# Side-chain requirements of a minibinder against bleomycin resistance protein

A tryptophan on a β-strand is the most distinctive residue of this site on the bacterial bleomycin resistance protein. A tyrosine and histidines accompany it on the strands, while nearby loops supply phenylalanines and acidic side chains.

Target sequence: MIVHQTCPVLRIEDAREALNFWCETAGFAKDWEHRFEPGFPLYVQVSRGGLVLHLSQHQGDAPPGGLVFVRLEGLAAFCTELQQAGLAVAIRDQDWGQEMELRDPFGNRIRFCETPPAG

Starting sequence of the 64-residue helical minibinder: MLTPEQRERLRRGSRYMVEAYAKAPNEEARAIIAYLSRRIFSEMGYTAEEVREEVIEEYRKYRQ

Predicted starting complex, target first:
């Protein structure tokens, strides 16, 4: 088995609100988008730092309230940036590492976790 | 049998699919566009054969 890419698919509702949150506020790049025709449900790929997500308005793609676990480095700087953008995020110290949960307007959650070195 | 209205909707959707496919930035995007488009056509009640035939015709027109 050869995997070419893994992209969590998250359910969104309002397209403008979704792009504003993920791209304008959270600093993700909009890689491409697709609608079957004008006015049809949006499907869009956004990415940041190797994290690639698909955001879909389609009823059949994902249920509301998705959860993604992401291991990364640079969590403190990322958290500061999001706070400066106005998001109510915080790092919580756990025995296994530092953790920050990002919630979008549609109930999707990304749990970012950074394990301390030699920890 | 498709009504004239159903046929025009199939033609227009197929044209949008061909254009989106041509403008896609990579093969992964093209695969998703094809998948979503075929799923929408199926939900509208078109057969895979009807879609394939129309997409081929619209692709020929697009390349002109």
């Amino acid at each position: 088995m050869i995997v070419h890419q893994t992209c969590p698919v998250l359910r969104i509702e309002d397209a403008r609100e979704a792009l504003n949150f993920w791209c304008e506020t959270a600093g993700f790049a909009k890689d491409w988008e697709h609608r079957f025709e004008p006015g049809f449900p949006l499907y869009v790929q956004v990415s940041r730092g190797g994290l690639v997500l698909h955001l879909s308005q389609h009823q059949g793609d994902a249920p509301p309230g998705g959860l993604v676990f992401v291991r990364l480095e640079g969590l403190a700087a990322f958290c500061t940036e999001l706070q400066q953008a106005g998001l109510a995020v915080a790092i919580r110290d756990q025995d296994w590492g530092q953790e920050m949960e990002l919630r979008d307007p549609f109930g999707n959650r990304i749990r970012f976790c950074e394990t301390p070195p030699a920890g | 049998m498709l009504t004239p209205e159903q046929r025009e909707r199939l033609r227009r959707g197929s044209r949008y699919m061909v254009e989106a496919y041509a403008k896609a930035p990579n093969e992964e995007a093209r695969a998703i566009i094809a998948y979503l488009s075929r799923r929408i056509f199926s939900e509208m009640g078109y057969t895979a054969e009807e879609v394939r035939e129309e997409v081929i015709e619209e692709y020929r027109k697009y390349r002109q």

All structures and outcomes described here were computed, and none was tested experimentally. Each trial was compared with the parent sequence, meaning the best design up to that point. Substitutions always refer to the binder.

## 1. A29K

Binder A29, in helix 2, rested against target W32. With lysine in its place, the design came out behind in the prediction. No reliable binding arrangement emerged, possibly because a long, charged side chain was hard to accommodate beside the indole ring.

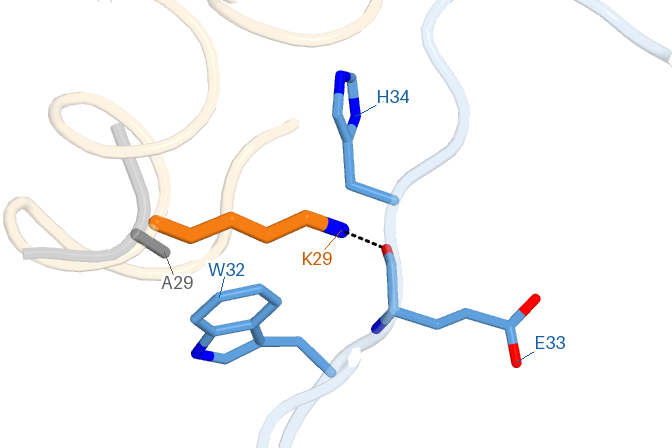
A29K is shown with target W32, E33 and H34, with the old side chain gray, the new one orange and target residues blue. Throughout, dashed lines are the polar contacts of just the one model drawn; the text follows the consensus of the predictions, so the two can differ.

## 2. R12K, I33P and S37K

Binder R12, in helix 1, formed a salt bridge with target E37; in helix 2, I33 lay against target H34 and S37 grazed target H34 and F36. The modelled interaction became far weaker, and the binder's placement was uncertain. Proline may have disrupted the helix, although its effect was not isolated.

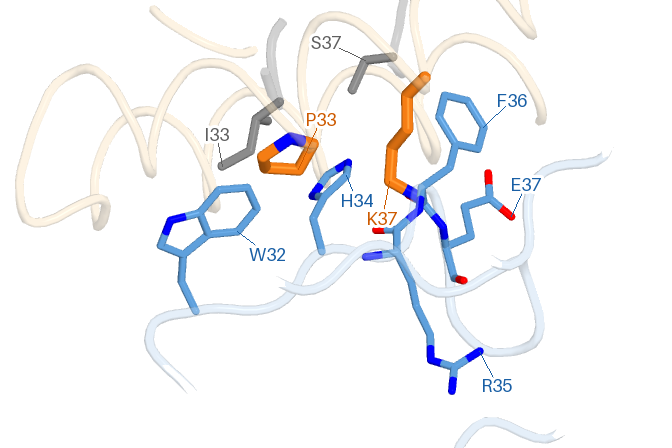
I33P and S37K are overlaid on the parent's pose near target H34, F36 and E37.

## 3. R39Q

In helix 2, binder R39 paired with the carboxylate of target D61. Glutamine weakened the modelled interaction. The complex was poorly defined, and loss of the positive charge facing the aspartate was a plausible cause.

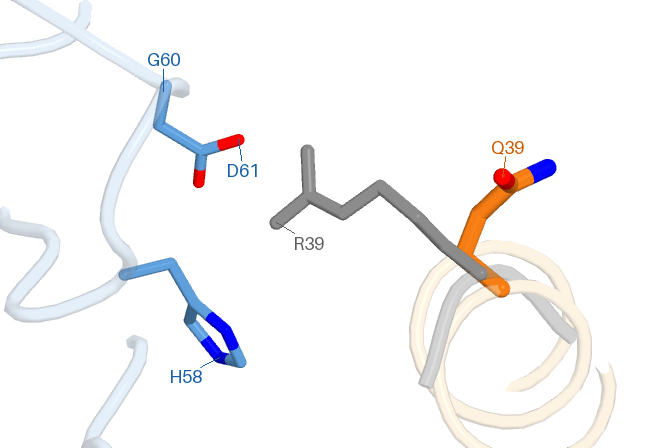
R39Q appears beside target H58, G60 and D61.

## 4. Y16R

The ring of binder Y16, in helix 1, lay against target E37 and P38. Arginine left the prediction about level. It touched only target E37; elsewhere, binder L36 replaced I40 against target H58, and the binder lost its R12 salt bridge and its I32 contact with target H54. The ring appeared dispensable, but the parent sequence was retained.

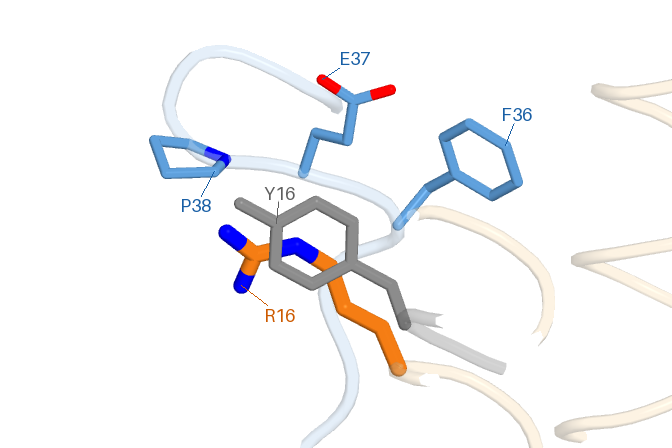
Y16R is drawn with target F36, E37 and P38.

## 5. R39K

Lysine replaced binder R39, the salt-bridge partner of target D61. The modelled interaction was essentially unchanged, so the parent sequence stayed. K39 preserved the bridge and hydrogen-bonded to the backbone of target Q59, while a few contacts shifted elsewhere. Taken with the glutamine result, this suggested that charge mattered more than arginine's particular shape.

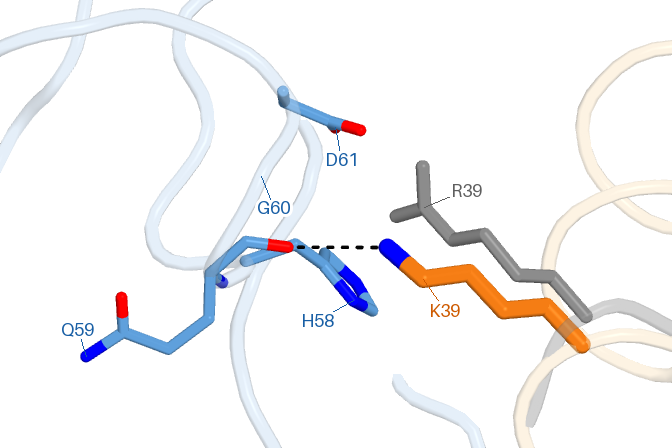
R39K is shown near target H58, Q59, G60 and D61.

## 6. E28T

Binder E28, early in helix 2, made only marginal contact with target Q5. Threonine came out far ahead in the prediction and entered the parent sequence. T28 hydrogen-bonded to target Q5, and binder L36 took over from I40 against target H58. A short hydroxyl-bearing side chain probably met the glutamine amide better than a long, charged one.

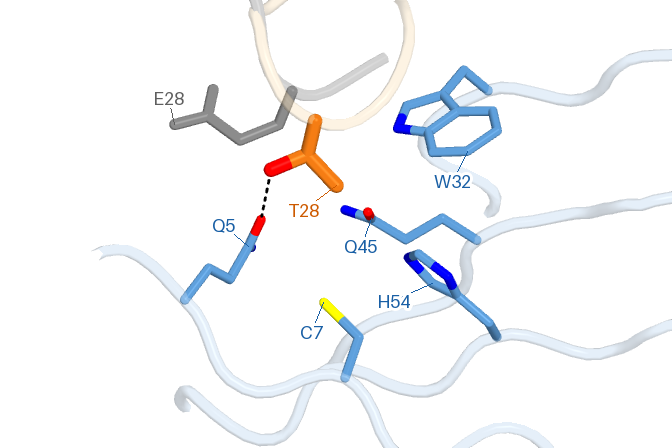
E28T appears with target Q5, C7, W32, Q45 and H54.

## 7. P25S, A29G and I33M

Binder P25, in the loop before helix 2, shared target W32 with A29, while I33 contacted target H34. The combination fell far behind in the prediction and gave no dependable arrangement. Serine and glycine may have loosened the backbone and reduced packing on the tryptophan, though methionine could also have contributed.

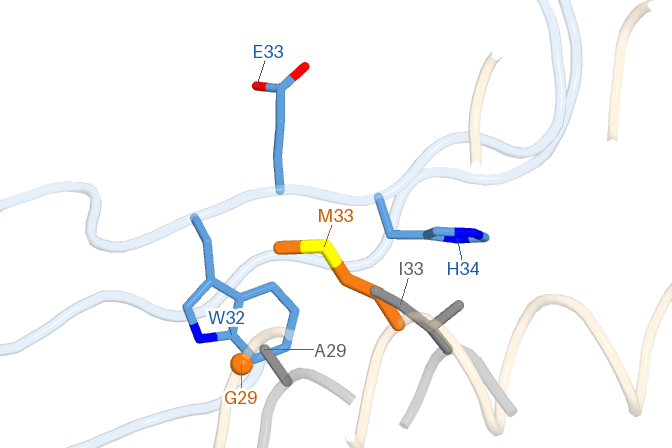
I33M and A29G are drawn beside target W32, E33 and H34.

## 8. R12H, I32Y and L36R

Binder R12 paired with target E37. In helix 2, I32 touched target W32, Y43 and H54, and L36 touched target Y43 and H58. After substitution, the modelled interaction was much weaker and its geometry unresolved. Added bulk and charge may have crowded the aromatic surface, but the three effects could not be separated.

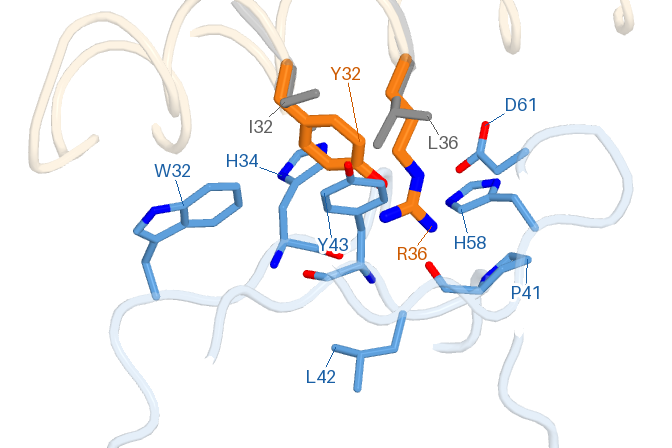
I32Y and L36R are superimposed on the parent's pose near target W32, Y43 and H58.

## 9. N26W

Binder loop residue N26 only brushed target W32. Tryptophan put the design far behind in the prediction, without a trustworthy placement. The large ring may have obstructed the approach, or asparagine may have been needed to shape the start of helix 2.

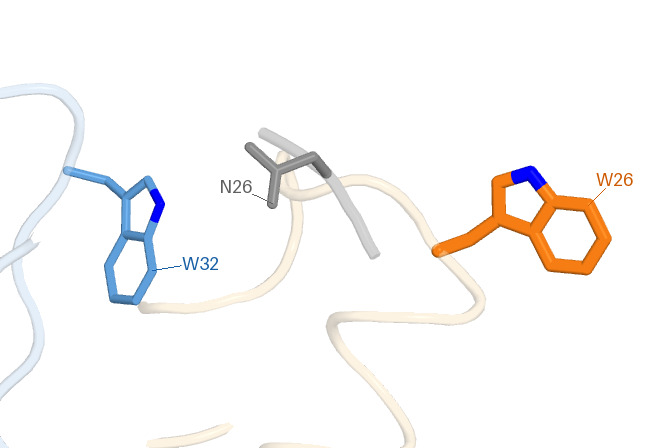
N26W is overlaid on the parent's pose beside target W32.

## 10. G13A

In helix 1, binder G13 lay just within reach of target F36 and E37. Adding a methyl group greatly weakened the modelled interaction, and no well-defined complex remained. The sparse original contacts did not explain this, although glycine perhaps left necessary room for the target loop.

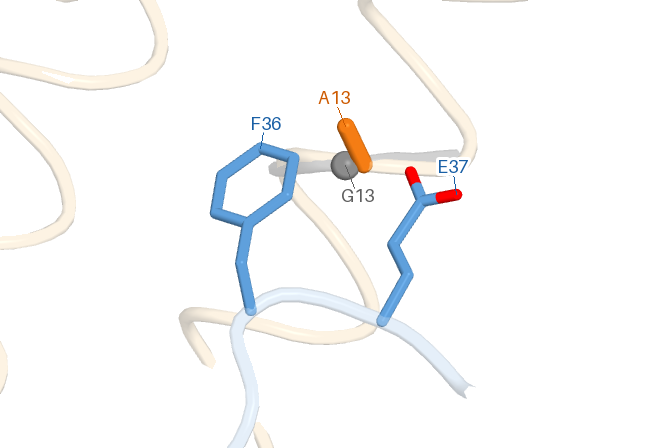
G13A is superimposed on the parent's pose next to target F36 and E37.

## 11. I33V, S37K and R39Y

Binder I33 and S37 rested on target H34 and F36, respectively, while R39 hydrogen-bonded to target H58 and paired with target D61. This variant finished far behind in the prediction, with its position uncertain. Removing the charge at 39 was one likely cost, and placing lysine against a phenylalanine may have been another.

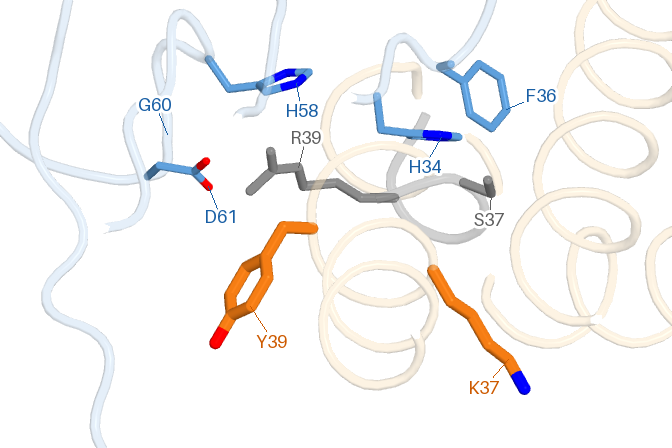
R39Y and S37K are shown with target H34, F36, H58 and D61.

## 12. I32V

Binder I32 sat among target W32, Y43 and H54. Valine strengthened the modelled interaction and was carried forward. V32 still touched target W32 and Y43 but no longer H54, and binder R12 lost its salt bridge. These losses did not explain the gain; the smaller branched side chain may have let the helix sit more comfortably.

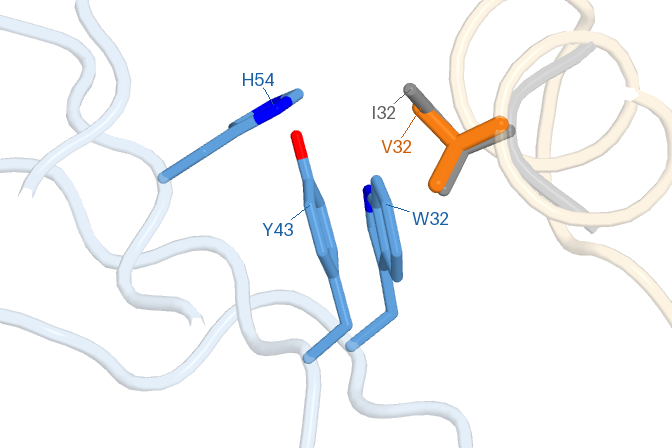
I32V is drawn among target W32, Y43 and H54.

## 13. A29R

The methyl group of binder A29 lay against target W32. With arginine there, the design came out far behind in the prediction. R29 still contacted the tryptophan, but binder P25 no longer did. As with lysine, a long cationic side chain seemed ill suited to this close approach.

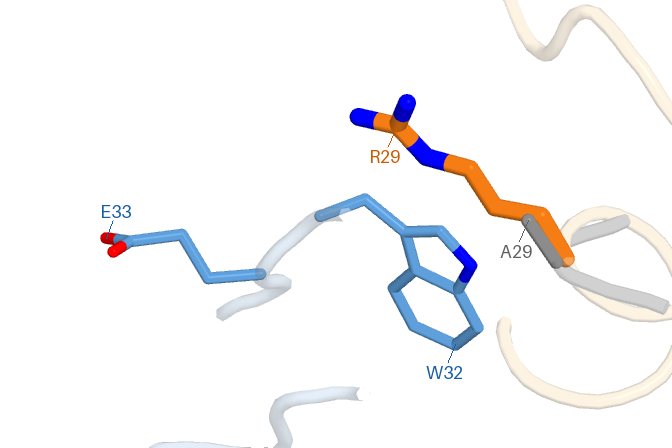
A29R appears next to target W32 and E33.

## 14. Y16S

Serine replaced binder Y16, which had covered target E37 and P38. The prediction showed little difference, and the parent sequence was kept. S16 hydrogen-bonded to target E37, perhaps offsetting the lost packing. Together with the arginine trial, this pointed to a tolerant position.

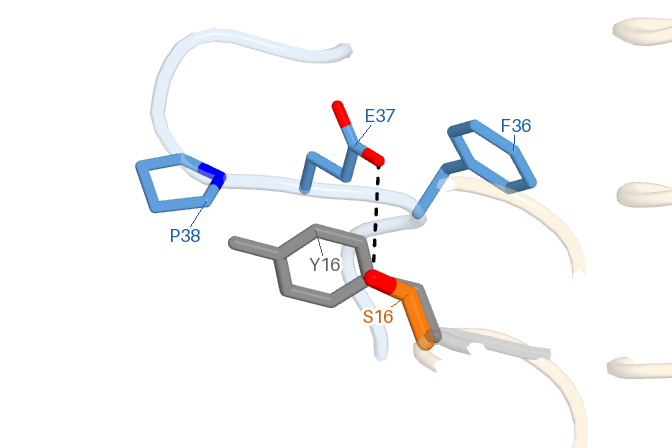
Y16S is shown alongside target F36, E37 and P38.

## 15. P25Q, R39H and F41K

Binder P25 touched target W32, R39 engaged target G60 and D61, and F41, in helix 2, met target F36. The modelled interaction weakened sharply, leaving no reliable arrangement. Two nonpolar residues had become polar and arginine had given way to a mostly neutral histidine, so any of the three could have been responsible.

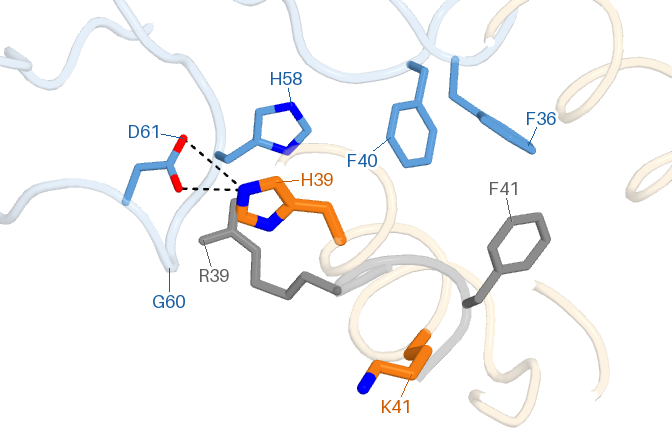
R39H and F41K are drawn with target F36, F40, G60 and D61.

## 16. S14A, A31D and F41L

Neither binder S14, in helix 1, nor A31, in helix 2, touched the target consistently, whereas F41 lay against target F36. The variant came out ahead in the prediction and became the parent sequence. A14 and D31 likewise made no steady contact; L41 remained against target F36, while binder M44 lost its contact there. Alanine's helix preference or a better leucine fit may have helped, but no substitution could be credited alone.

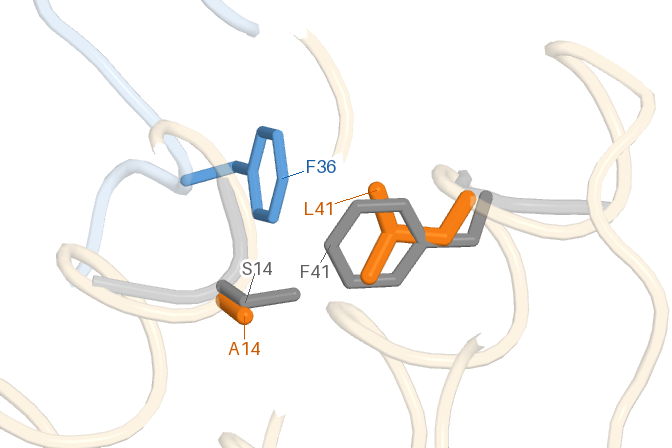
F41L and S14A are shown with target F36.

## 17. V32L

Binder V32 nestled against target W32 and Y43. Leucine made the modelled interaction far weaker, and the binder could not be placed with confidence. Because the equally large isoleucine had been accommodated earlier, shape probably mattered as well as size, with branching at the β-carbon preferred.

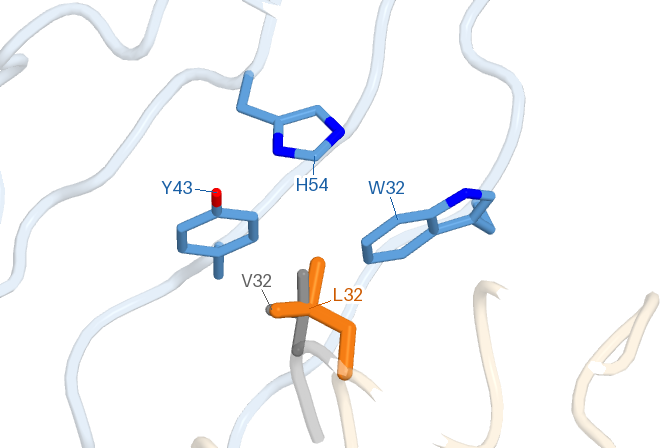
V32L appears among target W32, Y43 and H54.

## The final design and what the target favored

The best design came from trial 16 and carried S14A, E28T, A31D, I32V and F41L. It came out far ahead of the starting design in the prediction, with a confidently modelled interface.

Final sequence: MLTPEQRERLRRGARYMVEAYAKAPNETARDVIAYLSRRILSEMGYTAEEVREEVIEEYRKYRQ

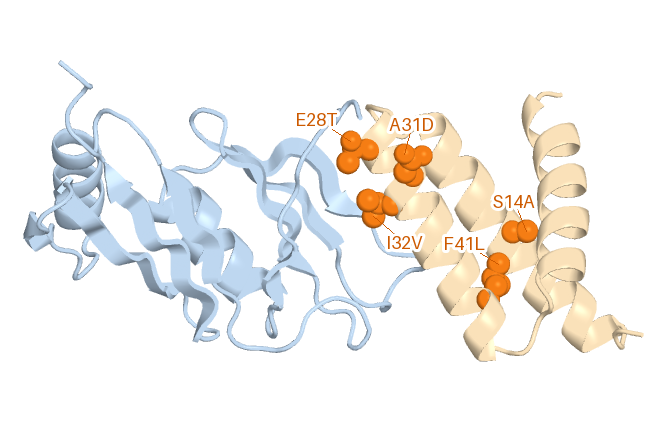
The final complex is shown with the target pale blue, the binder pale orange and side chains that differ from the start as orange spheres.

The predictions favored an interface carried mainly by helix 2, with compact side chains around target W32: proline at binder position 25, alanine at 29 and valine at 32. Further along, nonpolar binder residues covered the other rings: I33 met target H34, L36 met target Y43 and H58, and I40, L41 and M44 lay across the target F36 and F40 pair. These latter positions were never varied singly, so their exact preferences remained uncertain.

Polar contacts flanked this surface. The predictions preferred threonine at binder position 28, facing target Q5, and a positive charge at 39, facing target D61. Helix 1 contributed a final salt bridge from binder R9 to target E37, and position 16 accepted quite different side chains.

The predictions disfavored long cationic residues at binder position 29, leucine at 32, glutamine at 39, tryptophan at 26 and even alanine in place of G13. Proline within helix 2 and lysine at 37 also looked unfavorable, although both were tried only alongside other substitutions.